# Fitting a nanobody to the charged helices of a type 1 pilus tip protein

A surface that mixes charged and greasy side chains poses a chemical problem: a binder must cover the hydrocarbon without stranding a charge away from water. Our target, annotated as a type 1 pili tip component from unclassified Gammaproteobacteria, offers such a surface, built largely from helices and loops.

Target sequence: MSRISALLNLWQDTAAKESSVCEYTLPLPVTDLARISALSTMYPGRTKEQIIVDLLSVALSDLEEVMPYIPGPGIISRDEFGDPIFEDVGPTPRFEAEAKKYLEQYRREIN

Starting nanobody: QVQLQQSGGGLVQAGGSLRLSCAASGRTLDIFIVGWFRQAPGKEREFVGGIELDIGLTTYADSVRGRFTISRDDAKATVYLQMNSLKPEDTAVYYCATSTSILRPFDRRRYTIWGQGTQVTVSS

Predicted complex (target, then binder):
Amino acid sequence: MSRISALLNLWQDTAAKESSVCEYTLPLPVTDLARISALSTMYPGRTKEQIIVDLLSVALSDLEEVMPYIPGPGIISRDEFGDPIFEDVGPTPRFEAEAKKYLEQYRREIN
Amino acid sequence: QVQLQQSGGGLVQAGGSLRLSCAASGRTLDIFIVGWFRQAPGKEREFVGGIELDIGLTTYADSVRGRFTISRDDAKATVYLQMNSLKPEDTAVYYCATSTSILRPFDRRRYTIWGQGTQVTVSS
Repeated sequence: MSRISALLNLWQDTAAKESSVCEYTLPLPVTDLARISALSTMYPGRTKEQIIVDLLSVALSDLEEVMPYIPGPGIISRDEFGDPIFEDVGPTPRFEAEAKKYLEQYRREIN
Repeated sequence: QVQLQQSGGGLVQAGGSLRLSCAASGRTLDIFIVGWFRQAPGKEREFVGGIELDIGLTTYADSVRGRFTISRDDAKATVYLQMNSLKPEDTAVYYCATSTSILRPFDRRRYTIWGQGTQVTVSS
């Protein structure tokens, strides 16, 4: 099941969950805001802001899934069949390190 | 460090139900997804379903969609896998897994922290 399909079920069946937040202000294309507003009408248990947050989370998760794994020369572990798992020399380790750095920064700013 | 402790499982007749639990301890603020996997003898571990903890999004493999439900109890730092309408082909060792990465993968190779495994056996 795709993350987007799962999101439609989430908006149908549940109330929004609270999480740690930092506020960020950004302009949106008018056409995107119109589409988000329509979704808020169709799924009244969600505000426009909650829909934006959920869509962004899914988009980031899907982006992460398509980042190329590029196997390097080193074996870092083995799977359940004993087959080697190689070091990833693609973009994912850098993205993860940068994201973790900013997460720690934002957690400090909230507190 | 994050540790995962599983409970539940056992033998059940086809059509029956079981609930598995996955309790997280340690630095649980650093986990963002809990995935459920299963492994039948001679097969690789396969993704069963997962929950993205920040927004509560649950995703399921097609083979279990409509029969399995993932839920959580944040106060207990515990994720549950409710398995209904069980079939003999659901027989496997079930694992919960997570990572301290901010990423939310489906790929089992991205999960670095695993529960100990719980046998589920569905008799015909």

All structures and outcomes here are computed predictions, and real binding may differ. Numbering runs sequentially along each chain, without an antibody scheme. Mutations are always in the nanobody, and each mutant is compared with the parent sequence, the best design so far.

## p.Leu29Asn, p.Leu57Met, p.Arg104Tyr

Q: Real talk, are these mutations bad news for binding?

A: Yes, predicted binding suffers. In the parent, Leu29 (CDR1) meets target Arg107, Leu57 (CDR2) nestles against target Arg3, Ala6, Leu7 and Leu10, and the Arg104 (CDR3) backbone hydrogen-bonds to target Arg3. The mutant cannot be placed reliably, so the cause stays open.

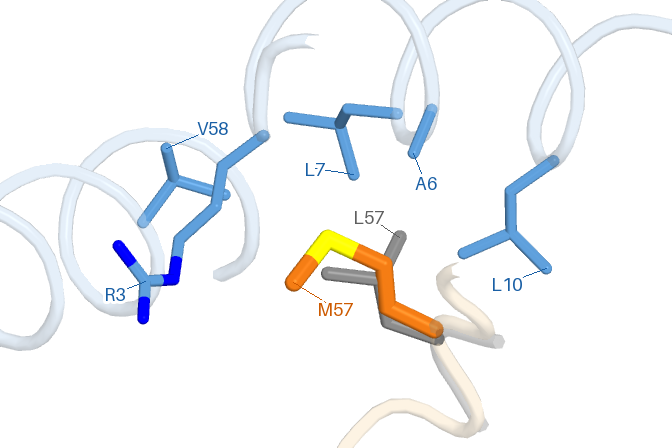
p.Leu57Met near target Arg3, Ala6, Leu7 and Leu10, with the old side chain gray, the new one orange and the target blue. Here and below, any dashes link polar atoms that lie close in one sampled model; the text follows the consensus of the predictions, so the two can differ.

## p.Ser101Gly, p.Pro105Arg, p.Arg108His

Q: Does this CDR3 trio impair binding?

A: No, predicted binding is left about intact, and the parent stays. Gly101 loses serine's hydrogen bond to target Glu96, and His108 drops the salt bridges to target Asp79 and Glu80. New hydrogen bonds, including Arg105's to the backbone of target Glu64 and Met67, may compensate.

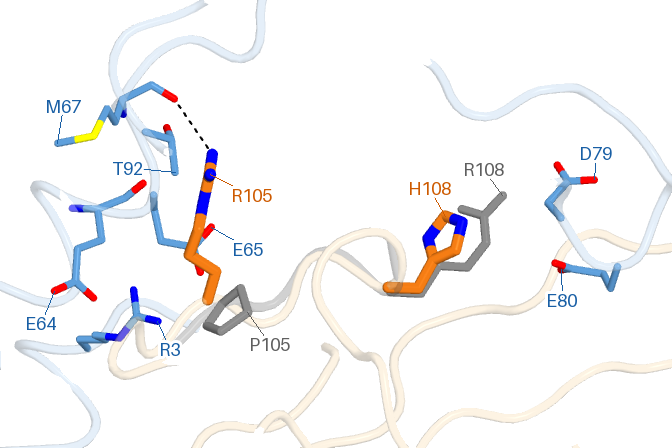
p.Pro105Arg and p.Arg108His near target Glu64, Met67, Asp79 and Glu80.

## p.Leu57Ala, p.Ser101Phe, p.Arg110Lys

Q: Where does this mutant land relative to the parent sequence?

A: Far below it in the prediction, with no trustworthy pose. Alanine may be too small for Leu57's greasy patch, and phenylalanine cannot copy Ser101's hydrogen bond. Lysine keeps the charge that Arg110 pairs with target Asp88.

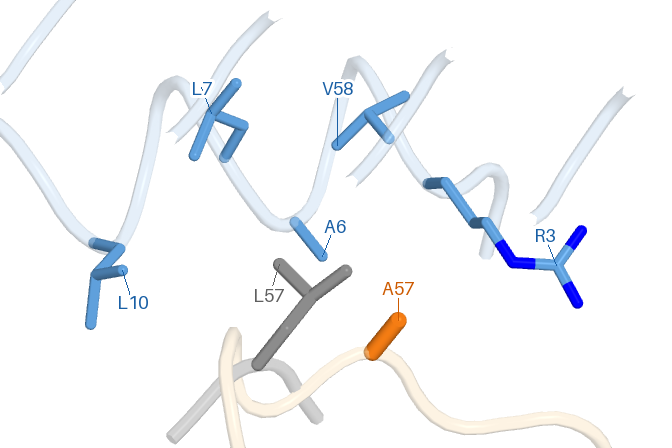
p.Leu57Ala near target Ala6, Leu7 and Leu10.

## p.Phe32Val, p.Arg104Glu, p.Phe106Tyr

Q: Is this combination bad news?

A: Yes, predicted binding suffers badly. The parent's Phe32 rests on target Leu103, and its Phe106 on target Arg3 and Glu65. Glu104 might be repelled by target Glu64 and Glu65, but an uncertain pose makes that a guess.

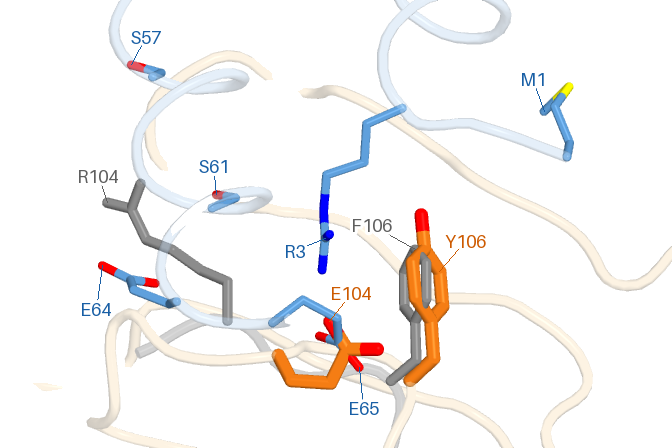
p.Arg104Glu and p.Phe106Tyr, overlaid on the parent's pose near target Arg3, Glu64 and Glu65.

## p.Asp107Asn, p.Arg110Tyr

Q: Do these two mutations impair binding?

A: No, they improve predicted binding, and this becomes the parent. Tyr110 gives up a salt bridge to target Asp88 and only grazes the surface. Asn107, like the aspartate, brushes target Glu65, so removing its charge may ease repulsion. Nearby, Pro105 settles against target Glu65 and the Arg104 backbone bonds to target Glu64.

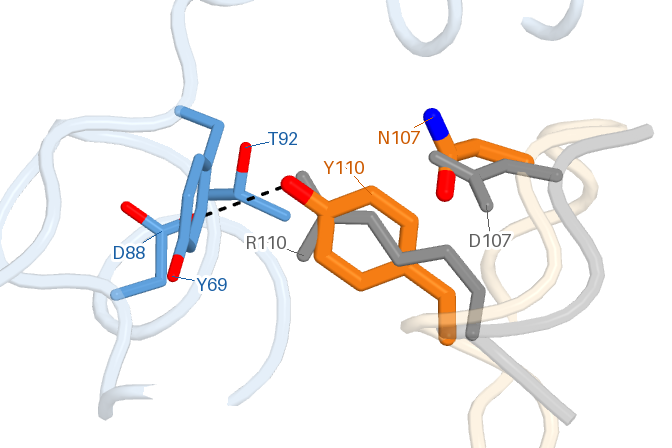
p.Arg110Tyr and p.Asp107Asn with target Tyr69, Asp88 and Thr92.

## p.Leu29Tyr, p.Leu57Pro

Q: Where does this pair land?

A: Below the parent in predicted binding. Tyr29 still hydrogen-bonds to target Arg107, but Pro57 keeps only target Leu7 from leucine's patch. Lost hydrophobic coverage is the likelier cost.

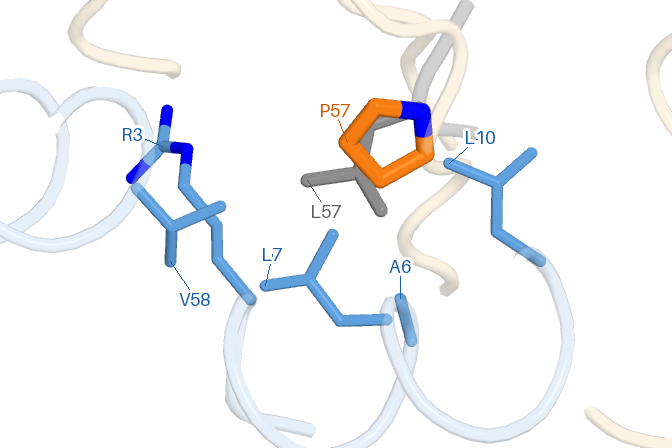
p.Leu57Pro near target Arg3, Ala6, Leu7 and Leu10.

## p.Leu103Tyr, p.Arg108Val, p.Arg109Ser

Q: Real talk, is this CDR3 rewrite bad news?

A: Yes, predicted binding falls sharply, and no dependable pose emerges. The parent's Leu103 sits against target Glu64, Phe95 and Glu96, where tyrosine may be too bulky. Also gone are Arg108, which pairs with target Glu80, and Arg109, which leans on target Tyr69.

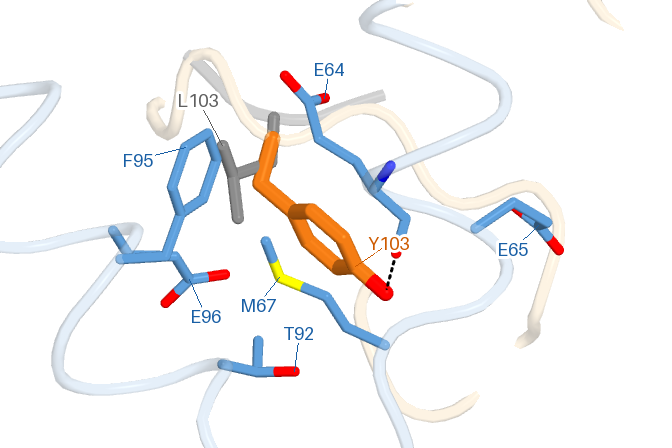
p.Leu103Tyr near target Glu64, Phe95 and Glu96.

## p.Ile55Leu, p.Ser101Arg, p.Arg104Gly

Q: Does this set impair binding?

A: Yes, predicted binding is impaired, although Arg101 forms salt bridges with target Glu64 and Glu96. Leu55 keeps target Asp54 but loses Ser57, and Gly104 lacks the backbone bond to target Glu64. Packing thins elsewhere too, perhaps outweighing the new charge pairs.

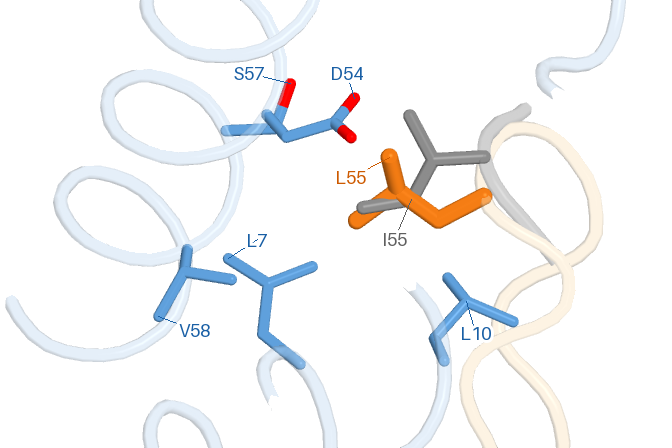
p.Ile55Leu near target Asp54 and Ser57.

## p.Phe32Trp, p.Ser101Asn, p.Arg109Pro

Q: How does this mutant rank against the parent sequence?

A: Below it, the model predicts. The new residues keep their respective target partners, Leu103, Glu96 and Tyr69, and Asn101 adds a hydrogen bond. Thr59 slips off target Met1, but the contacts don't really explain the drop.

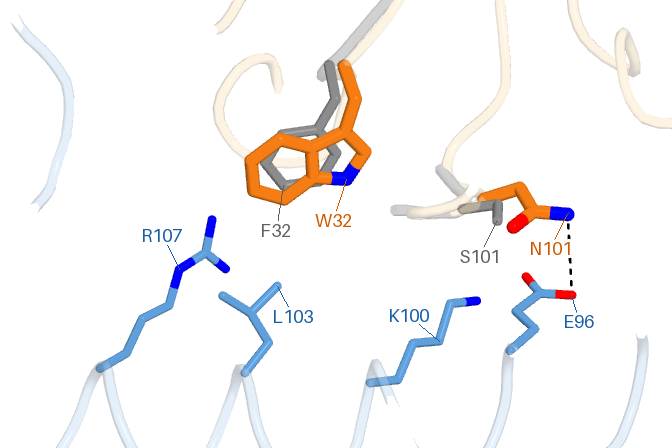
p.Phe32Trp and p.Ser101Asn near target Leu103 and Glu96.

## p.Asp30Tyr, p.Leu103Val, p.Arg109Lys

Q: Are these swaps bad news?

A: Yes, modelled binding suffers. Val103 keeps leucine's partners and adds target Thr92. However, Tyr30 forfeits the salt bridge to target Arg107 and Lys109 merely skims target Tyr69, and either could contribute.

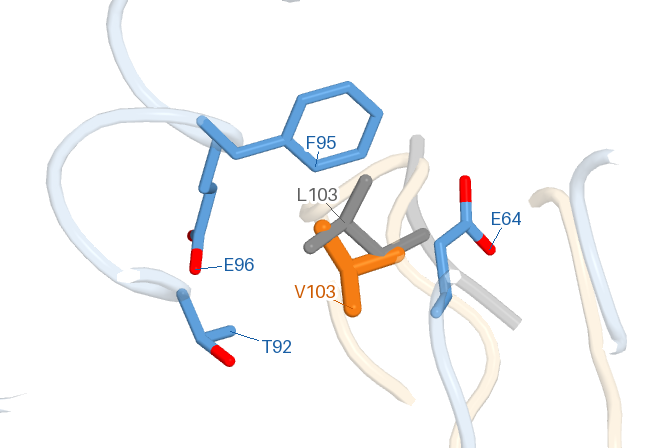
p.Leu103Val near target Glu64, Thr92, Phe95 and Glu96.

## p.Thr58Pro, p.Tyr111Leu

Q: Does this pair impair binding?

A: No, predicted binding improves, giving a new parent. Pro58 lightly touches target Ala6 and Leu10, while position 111 has no lasting contact before or after. Arg104 trades its bond to target Arg3 for packing on Ser61. Proline may stiffen CDR2, though contacts alone don't explain the gain.

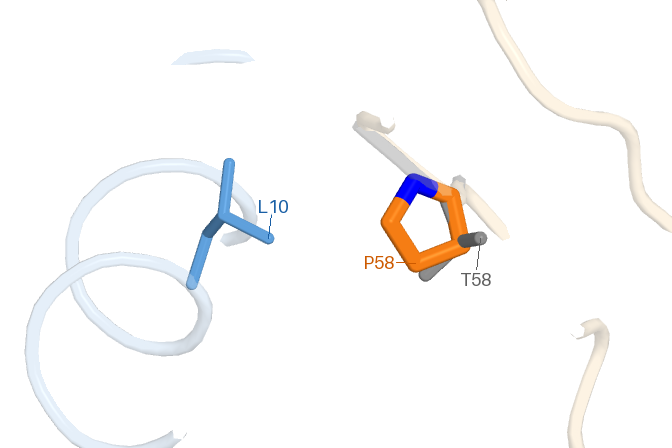
p.Thr58Pro beside target Leu10.

## p.Asp30Ala, p.Asp54Lys

Q: Where does this double mutant land?

A: Far below the parent in predicted binding. Ala30 loses the salt bridge to target Arg107, and neighboring Leu29 and Phe32 lose their contacts too. The nanobody's Asp54 lay near target Lys17, which may repel the incoming lysine.

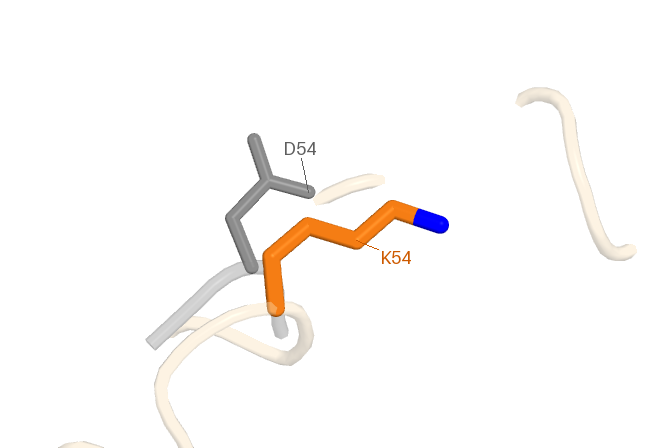
p.Asp54Lys, with no target residue close enough to draw.

## p.Leu29Ile, p.Phe32His, p.Ser101Arg

Q: Real talk, is this trio bad news?

A: Yes, predicted binding drops. Ile29 keeps the backbone bond to target Arg107, His32 leaves target Leu103, and Arg101 forms a salt bridge with target Glu96. Arg104 and Pro105 lose packing, suggesting that a long residue at 101 may unsettle CDR3.

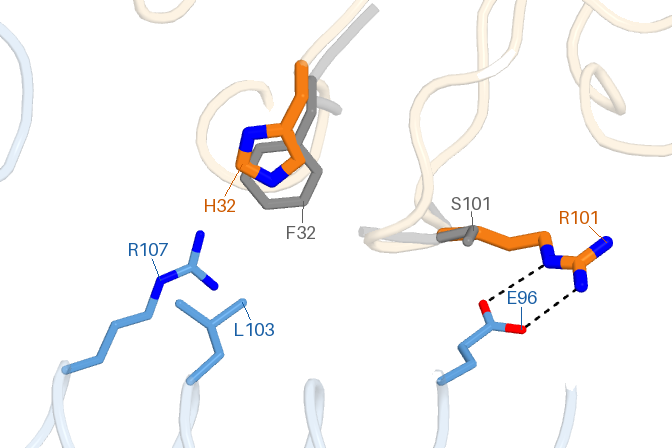
p.Ser101Arg and p.Phe32His near target Glu96, Leu103 and Arg107.

## p.Phe32Arg, p.Pro105Leu, p.Arg108Met

Q: Do these mutations impair binding?

A: No, they improve predicted binding and are carried forward. That is surprising: Arg32 leaves target Leu103 and approaches like-charged target Arg107, while Asp30 and position 108 lose their salt bridges. Leu105 stays against target Glu64. Meanwhile Arg104 gains hydrogen bonds to target Ser57, and Leu57 regains target Arg3, so CDR3 may seat better without its proline.

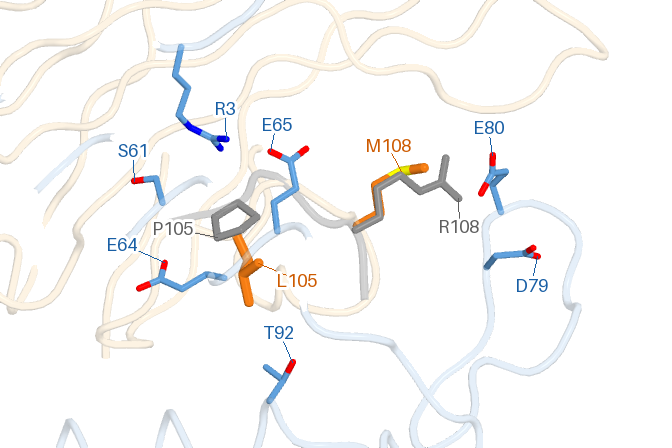
p.Pro105Leu and p.Arg108Met near target Glu64, Glu65 and Glu80.

## p.Gly56Tyr, p.Pro58Asn, p.Tyr110Thr

Q: Where does this mutant fall relative to the parent sequence?

A: Below it, by prediction. Tyr56 reaches target Lys17, but Ile55 loses target Asp54, and Asn58 makes only glancing contact. In this parent, Tyr110 hydrogen-bonds to target Asp88 and covers Thr92; threonine does neither, probably being too short.

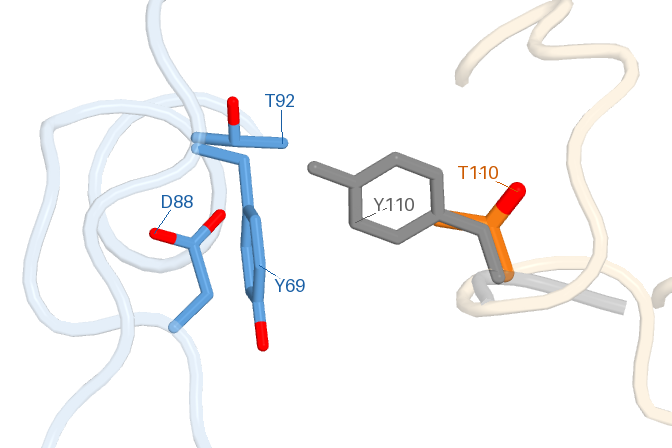
p.Tyr110Thr near target Tyr69, Asp88 and Thr92.

## p.Arg32Tyr, p.Leu103Tyr, p.Phe106Glu

Q: Is this set bad news for binding?

A: Yes, predicted binding suffers heavily, even though Tyr32 engages target Leu103 and Arg107. Tyr103 loses leucine's hold on target Phe95 and Glu96, and Glu106 puts negative charge beside target Glu65. Both plausibly hurt.

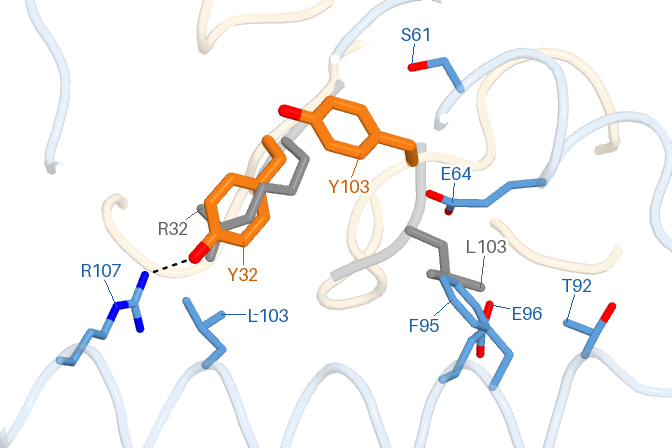
p.Leu103Tyr and p.Arg32Tyr with target Glu64, Phe95, Leu103 and Arg107.

## p.Ile102Val, p.Arg104Pro

Q: Does this CDR3 pair impair binding?

A: Yes, severely, according to the model. Val102 retains isoleucine's packing on target Ala99 and Leu103. Pro104 is the stronger suspect: lacking both arginine's polar side chain and a backbone NH, it loses the hydrogen bonds to target Ser57, Ser61 and Glu64.

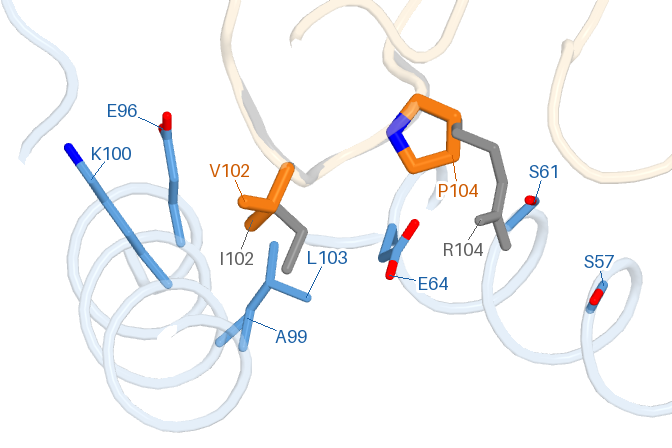
p.Ile102Val and p.Arg104Pro near target Ser57, Ser61, Glu64, Ala99 and Leu103.

## p.Leu57Tyr, p.Ser101Pro

Q: Where do these mutations leave the design?

A: Far below the parent in predicted binding. Tyr57 leaves target Leu7 and Leu10 for the N-terminus, and Pro101 loses the hydrogen bond to target Glu96. The whole nanobody shifts, shedding framework contacts with target Glu80 and Phe81.

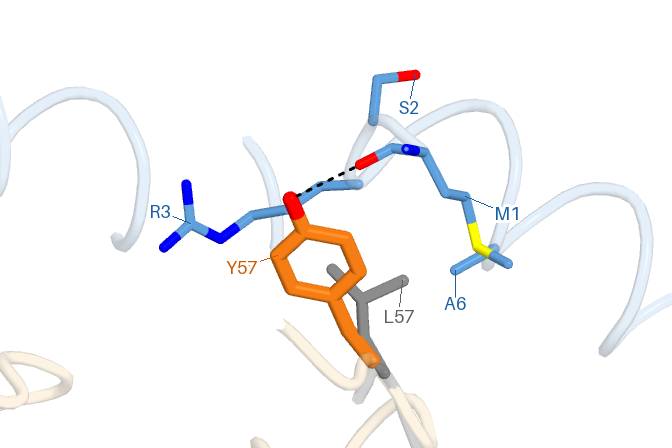
p.Leu57Tyr near target Met1, Ser2, Arg3 and Ala6, with the parent overlaid on the mutant's pose.

## What this target wants

The best design carries p.Phe32Arg, p.Thr58Pro, p.Pro105Leu, p.Asp107Asn, p.Arg108Met, p.Arg110Tyr and p.Tyr111Leu. It is predicted to bind far better than the start, with moderate confidence in its interface.

Final nanobody: QVQLQQSGGGLVQAGGSLRLSCAASGRTLDIRIVGWFRQAPGKEREFVGGIELDIGLPTYADSVRGRFTISRDDAKATVYLQMNSLKPEDTAVYYCATSTSILRLFNMRYLTIWGQGTQVTVSS

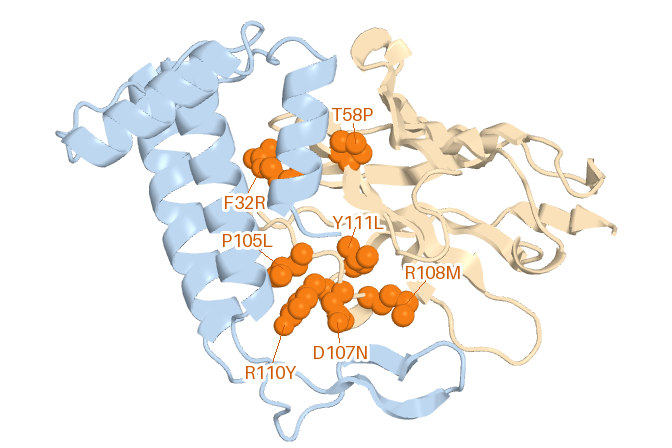
The final complex, with the target pale blue, the nanobody pale orange and its changed side chains as orange spheres.

Because mutations always came in groups, individual preferences are inferences. The predictions favor aliphatic side chains at the main packing sites: Leu57 on target Ala6, Leu7 and Leu10, Ile55 on target Asp54 and Ser57, Ile102 on target Ala99 and Leu103, and the nanobody's Leu103 on target Phe95.

For polar contacts, they favor Arg104 at target Ser57, Ser61 and Glu64, a small Ser101 at target Glu96, and Tyr110 at target Asp88. Glu52, never varied, pairs with target Arg3.

They disfavor shrinking or enlarging Leu57, tyrosine at 103, replacing Arg104, and acidic residues near target Glu64 and Glu65. Salt bridges alone are a poor guide: the best design sheds several, while both mutants that add them through Arg101 are predicted to bind less well.